# Side-chain swaps in a minibinder against ArsR

The target is the regulatory protein ArsR from Bacteroidota.

Target sequence: MGASKSAFFSNSQNELANLFKALGNPARLAIIEYLIKVNSCICNDIVEELPLAQPTISQHLKELKQVGLIKGNIEGKSICYCINKEALEKVEHYFSLLENIRNTNYCL

Starting minibinder: NNDDERDQQILSELPDNLLGLLLYYQQIYRAAKRGEASEEILRRLQRTRRVVRRNFPDEYDEIRERFDRKIRRVRRLIRQ

The predicted pose of the binder on its target:
Amino acid sequence: MGASKSAFFSNSQNELANLFKALGNPARLAIIEYLIKVNSCICNDIVEELPLAQPTISQHLKELKQVGLIKGNIEGKSICYCINKEALEKVEHYFSLLENIRNTNYCL
Amino acid sequence: NNDDERDQQILSELPDNLLGLLLYYQQIYRAAKRGEASEEILRRLQRTRRVVRRNFPDEYDEIRERFDRKIRRVRRLIRQ
Repeated sequence: MGASKSAFFSNSQNELANLFKALGNPARLAIIEYLIKVNSCICNDIVEELPLAQPTISQHLKELKQVGLIKGNIEGKSICYCINKEALEKVEHYFSLLENIRNTNYCL
Repeated sequence: NNDDERDQQILSELPDNLLGLLLYYQQIYRAAKRGEASEEILRRLQRTRRVVRRNFPDEYDEIRERFDRKIRRVRRLIRQ
């Protein structure tokens, strides 16, 4: 990460902000949802055979990989992208804070 | 059968988004090309196509022939 990180923020806050920024796109959300719900990977040959010519899908996969939300693996002649469970667990853990406000009579 | 139940569950749980359905279609087709072509695979492709047509009719009309070519290919593979 560059020098733009603030000393006022934790490493965890900066890391999570990057993960949320990568997830803040409808196509990347659709990719993540597919990977989770189907419990599968997306390989180059699948992308090349989509009924739509979607060159931006490869760019979205690269952006998800860059922040660590997915990992690239070699499978035969193809590169396949799979969920990085550790990264998603960090996102899931962040939202556990919602337990602090469940069933409270909050007056603000 | 268990494979039909799994397929229907996945299709009921996929978000209403076209990209996810197209990726699922390609995953099924990839299995057929790798030697798993069968009447079950054909049914899963057809079921997925019906979901795309139902939920995204305008987009489906633009890409219908690409779905049909893959289904025809799987039919030929089953005969082999």

All structures and effects on binding described here are computed, and should be read as plausible estimates rather than measurements.

1. The first round, Pro15→Glu in the binder's helix 1, is predicted to bind far better and becomes the incumbent. The proline only grazes target Glu33 and Lys37, and the glutamate has no lasting partner, so contacts do not explain the gain. Removing proline may let the helix settle more favorably.

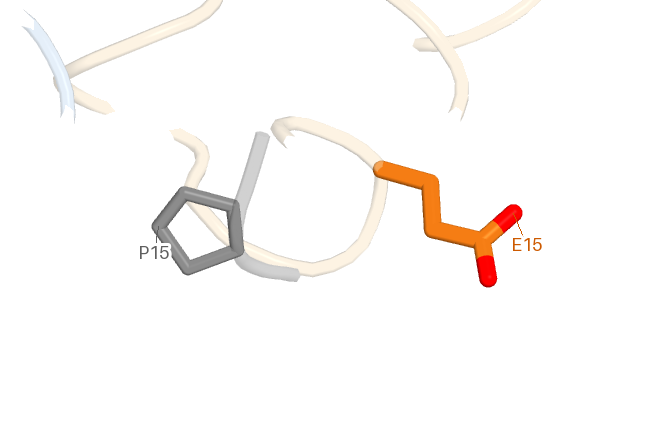
Pro15→Glu, with the old binder overlaid on the new pose, the old side chain gray, the new one orange, and no target residue (blue in the close-ups) near enough to draw. Here and below, any dashes link polar atoms that lie close in one sampled model; some don't hold up in repeat predictions, and the text doesn't count them.

2. With Glu13→Leu/Leu14→Glu, predicted affinity decreases sharply, and the incumbent stays. Binder residue 13 keeps its packing and backbone hydrogen bond with target Lys37. Residue 14, however, leaves target Tyr34 for Lys37 and Val38, and binder Tyr24 also loses Tyr34. Uncovering that aromatic ring may be costly, though neither swap is tested alone.

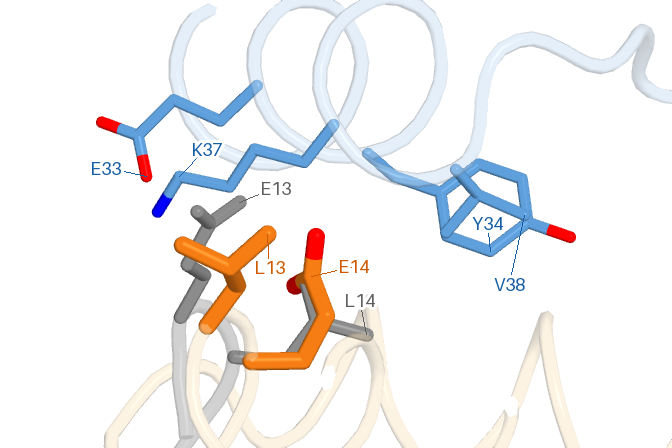
Glu13→Leu/Leu14→Glu beside target Glu33, Tyr34, Lys37 and Val38.

3. Asn17→Asp/Lys33→Leu is expected to reduce affinity greatly and is discarded. In the binder's loop, Asn17 rests on target Ala30 and hydrogen-bonds to its backbone, whereas aspartate loses these contacts and brings a negative charge near target Glu33. In helix 2, Leu33 gives up the salt bridge to target Glu49. Either change could contribute.

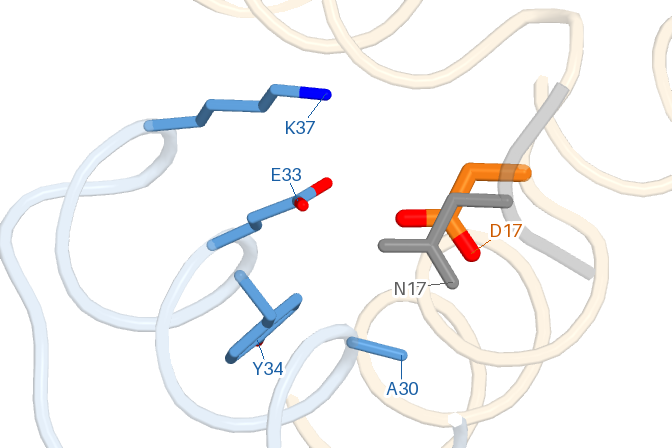
Asn17→Asp with target Ala30, Glu33, Tyr34 and Lys37.

4. Tyr24→Asp, in helix 2, is predicted to bind worse and is not kept. The tyrosine spans target Tyr34 and Val38, but the short aspartate reaches only Tyr34, and binder Gln27 shifts its hydrogen bond from target Ser40 to the Cys41 backbone. A carboxylate is probably poor cover for this largely nonpolar patch.

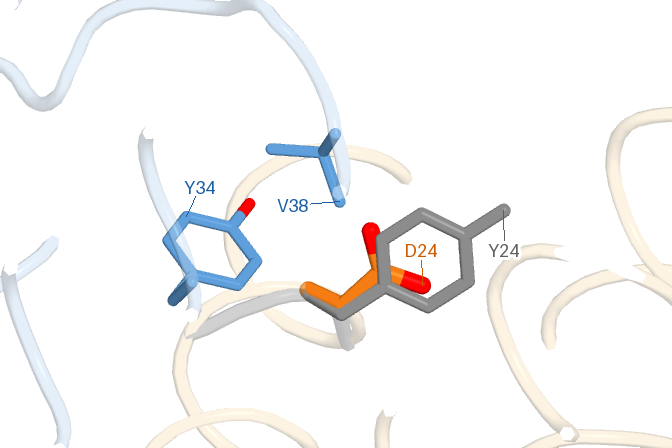
Tyr24→Asp next to target Tyr34 and Val38.

5. Glu13→Asp/Arg30→Gln is predicted to be tolerated, without displacing the incumbent. Binder Asp13 preserves the contacts with target Lys37. Arg30, in helix 2, forms a salt bridge with target Asp45 and lies against Cys43 and Ile46, while glutamine only brushes this area. The bridge thus appears dispensable, unless the other swap compensates.

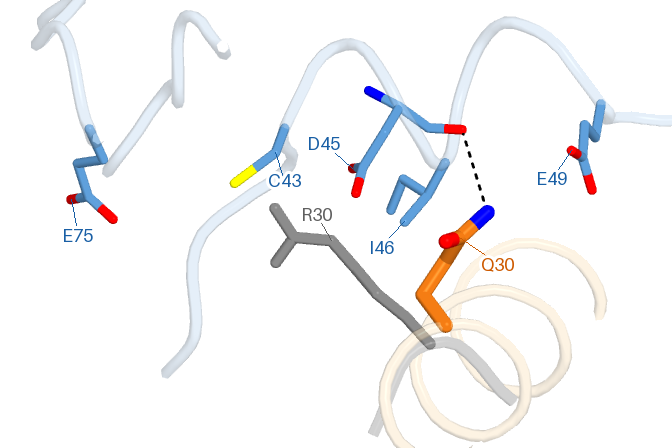
Arg30→Gln among target Cys43, Asp45, Ile46, Glu49 and Glu75.

6. Asn17→Phe is predicted to be severely damaging and is dropped. The variant cannot be placed reliably on the target, so its contacts are unknown. Like aspartate in round 3, phenylalanine lacks a side-chain donor for the backbone of target Ala30, which suggests that this loop position favors a small, neutral amide.

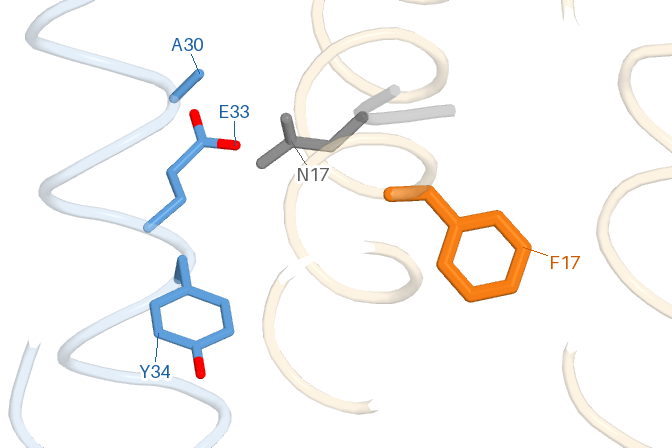
Asn17→Phe, overlaid on the earlier pose near target Ala30, Glu33 and Tyr34.

7. With Leu22→Gln/Arg66→Tyr, predicted affinity increases, and both swaps enter the incumbent. Gln22, in helix 2, retains the leucine's packing on target Pro51 and Leu52 and adds a hydrogen bond to the Leu52 backbone. An amide plausibly suits this loop by satisfying its exposed main chain. In helix 4, Tyr66 replaces arginine against Pro51, and Glu59 now meets Leu52. The gain belongs to the pair, and comes despite binder Lys33 losing its salt bridge to target Glu49.

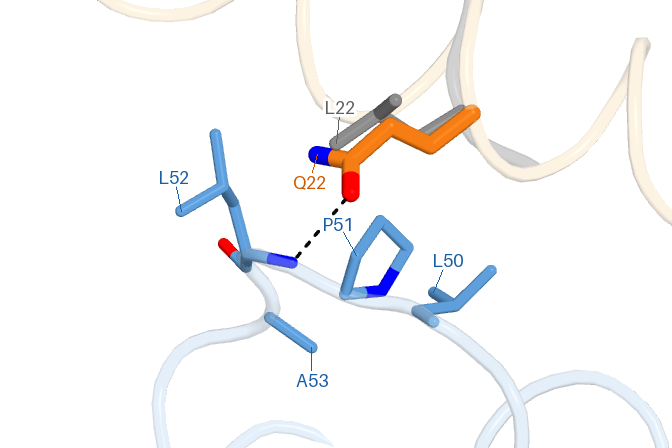
Leu22→Gln beside target Leu50, Pro51, Leu52 and Ala53.

8. Arg6→Glu/Gln22→Leu is expected to hurt, so the incumbent stands. Binder residue 6 loses only a glancing approach to target Lys37 and Val38. The restored leucine gives up target Pro51 and the Leu52 hydrogen bond, while binder Glu59 and Ile63 lose Leu52. This supports a role for Gln22 without isolating it.

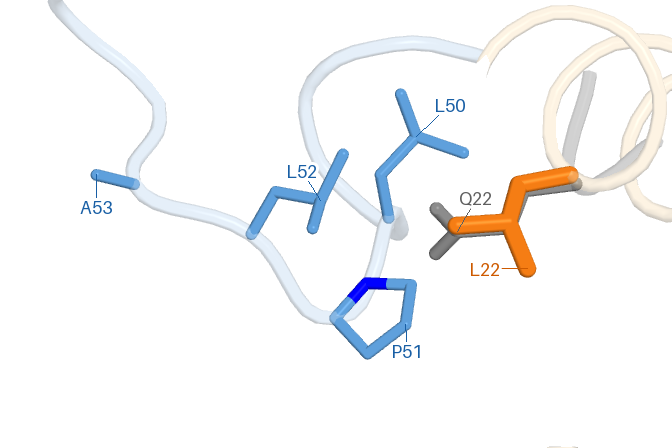
Gln22→Leu with target Leu50, Pro51, Leu52 and Ala53.

9. Leu14→Lys/Gln26→Leu is predicted to bind far worse and is set aside. No dependable pose emerges. In the incumbent, Leu14 covers target Tyr34, and Gln26 lies across target Ile46, Glu49 and Leu50. As in round 2, a charge at position 14 accompanies a large loss, but leucine may also be ill-suited beside the acidic Glu49.

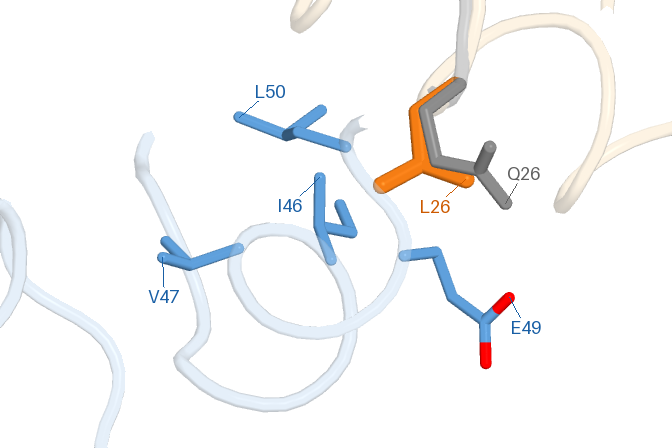
Gln26→Leu, overlaid on the earlier pose near target Ile46, Val47, Glu49 and Leu50.

10. Predicted affinity decreases steeply with Ile10→Tyr/Leu23→Lys, which is not retained. The binding geometry becomes uncertain. Binder Ile10 is peripheral, skimming target Lys37 and Val38, whereas Leu23 nestles among target Tyr34, Ile42 and Leu50. Burying a charge there is the likelier cause, although the pairing leaves this unproven.

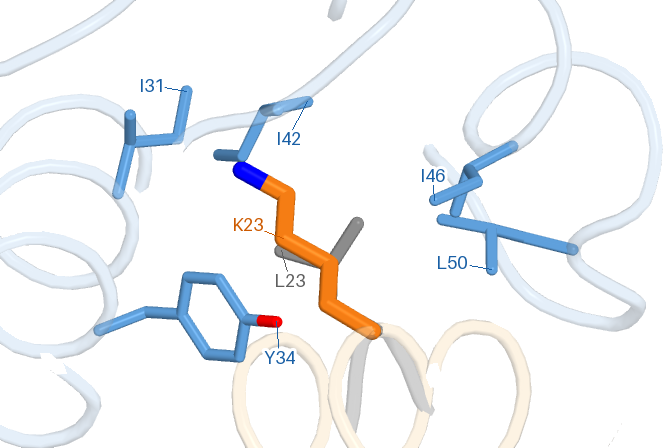
Leu23→Lys, overlaid on the earlier pose among target Ile31, Tyr34, Ile42, Ile46 and Leu50.

11. Tyr66→Asn leaves predicted affinity about the same, and the incumbent keeps its tyrosine. Asparagine still rests on target Pro51, while binder Gln26 and Lys33 gain polar contacts with target Glu49. An aromatic ring seems unnecessary here, which points indirectly to Gln22 as the more important swap of round 7.

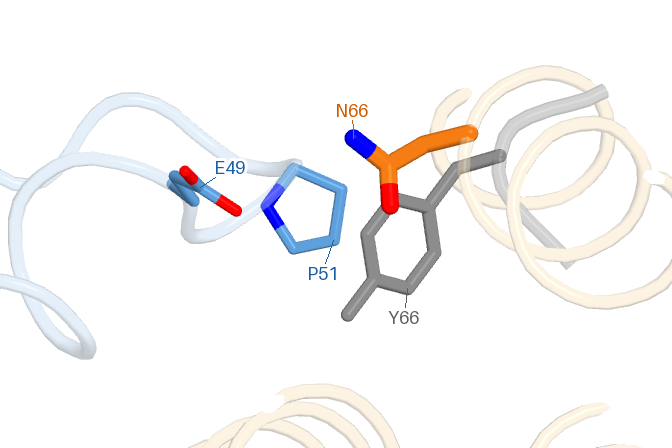
Tyr66→Asn near target Glu49 and Pro51.

12. Leu19→Lys/Arg30→His is expected to reduce affinity heavily and is rejected. The model finds no convincing arrangement for the complex. In the incumbent, Leu19 in helix 2 sits against target Ala30 and Ile57, and Arg30 pairs with target Asp45. Since losing that bridge is tolerated in round 5, suspicion falls mainly on placing lysine in a hydrophobic site.

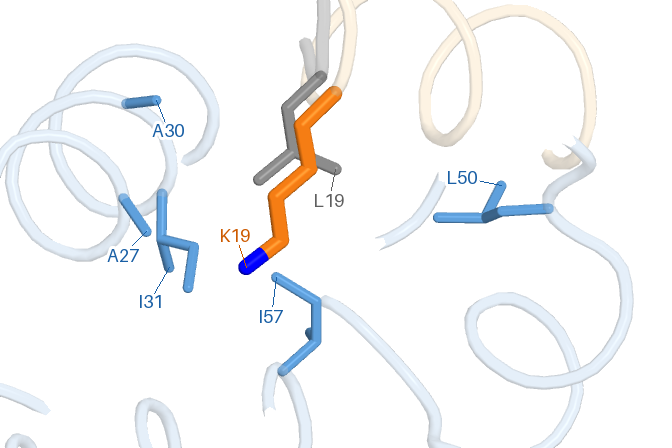
Leu19→Lys, overlaid on the earlier pose near target Ala27, Ala30, Ile31, Leu50 and Ile57.

13. Leu19→His/Tyr24→His is predicted to be highly damaging, and the incumbent remains. The pose is again unresolved. Polar rings replace both the leucine on target Ala30 and Ile57 and the tyrosine on target Val38. The result agrees with rounds 4 and 12 in suggesting a preference for hydrophobic packing, but the two effects cannot be separated.

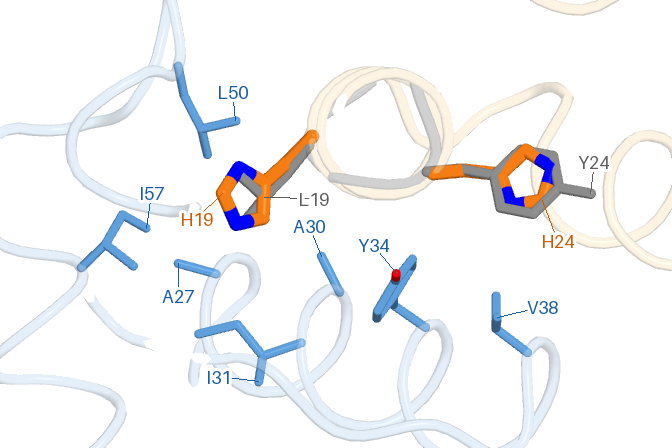
Leu19→His/Tyr24→His, overlaid on the earlier pose with target Ala27, Ala30, Ile31, Tyr34, Val38, Leu50 and Ile57.

14. Leu11→Val/Gln27→His is predicted to bind about equally well and is not adopted. Binder position 11 has no persistent target contact with either side chain. Histidine forfeits the hydrogen bonds of Gln27 to target Tyr34 and Ser40. New ones, from binder Asn17 to target Glu33 and from binder Gln26 to target Glu49, may offset the loss.

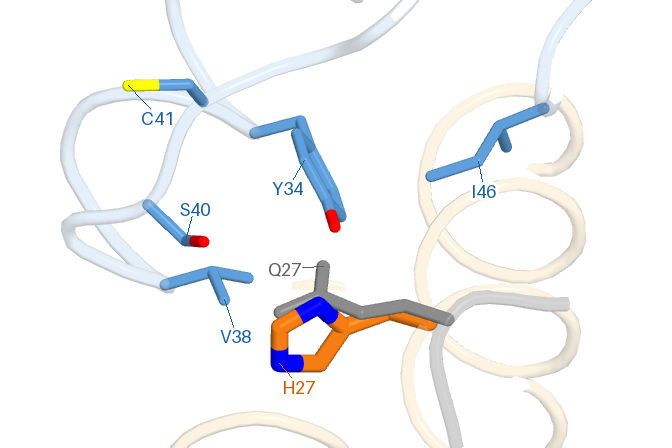
Gln27→His beside target Tyr34, Val38, Ser40, Cys41 and Ile46.

15. Glu13→Trp/Ile63→Leu is expected to hurt and is not carried forward. Both binder positions keep their partners, target Lys37 for residue 13 and target Pro51 and Leu52 for residue 63. Yet binder Gln22 loses its hydrogen bond to Leu52, and Glu59 its packing there. A looser fit on that loop, or the loss of an acid beside Lys37, may outweigh new contacts with target Glu49.

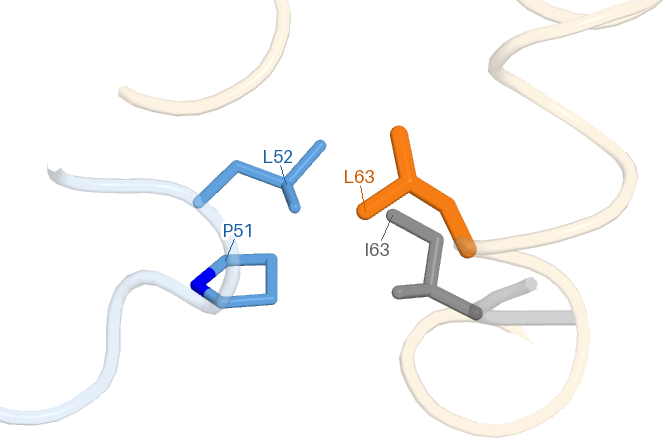
Ile63→Leu against target Pro51 and Leu52.

16. With Glu13→Gln/Glu59→Leu, predicted affinity decreases, leaving the incumbent in place. Binder Gln13 maintains the contacts with target Lys37, but Leu59 no longer holds against target Leu52. Every neutral replacement at position 13 accompanies a loss, while aspartate does not. This hints at a useful negative charge, although each comes with a second swap.

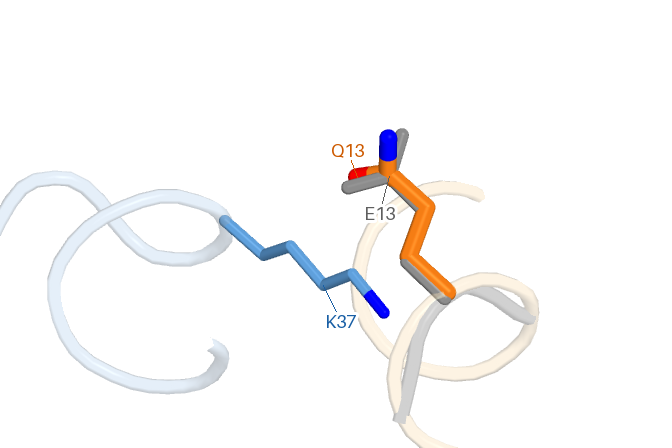
Glu13→Gln next to target Lys37.

The best design overall is that of round 7, carrying Pro15→Glu/Leu22→Gln/Arg66→Tyr. It is predicted to bind far better than the starting design, with a confidently modelled interface.

Final sequence: NNDDERDQQILSELEDNLLGLQLYYQQIYRAAKRGEASEEILRRLQRTRRVVRRNFPDEYDEIREYFDRKIRRVRRLIRQ

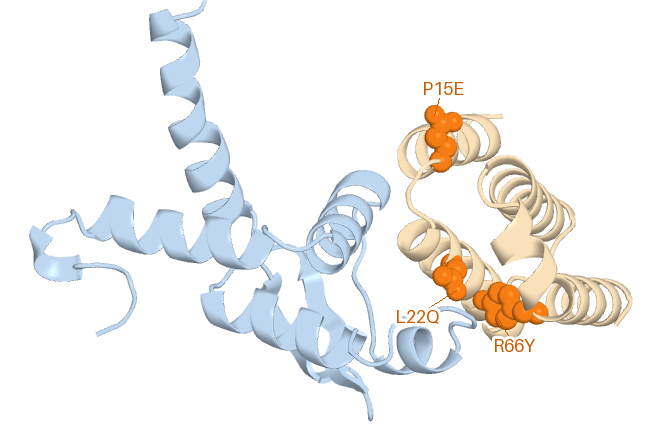
The final complex, with the target pale blue, the binder pale orange, and side chains that differ from the start as orange spheres.

The predictions favor a hydrophobic center for a binder to this target: Leu19 on target Ala30 and Ile57, Leu23 among target Tyr34, Ile42 and Leu50, Leu14 on target Tyr34, and Tyr24 on target Val38. Around it, they favor amides that bond to the target's backbone, Asn17 at Ala30 and Gln22 at Leu52. Binder Glu59 and Ile63 complete the packing on Leu52. An acid at binder position 13 and glutamine at 26 seem worth keeping, while positions 27, 30 and 66 appear more permissive.

The choices to avoid, according to these predictions, are proline at binder position 15, charges in the hydrophobic center, and a bulky or acidic residue at 17. The evidence is firmest for positions 15, 17, 24 and 66, which are each varied alone; the rest is inferred from paired swaps.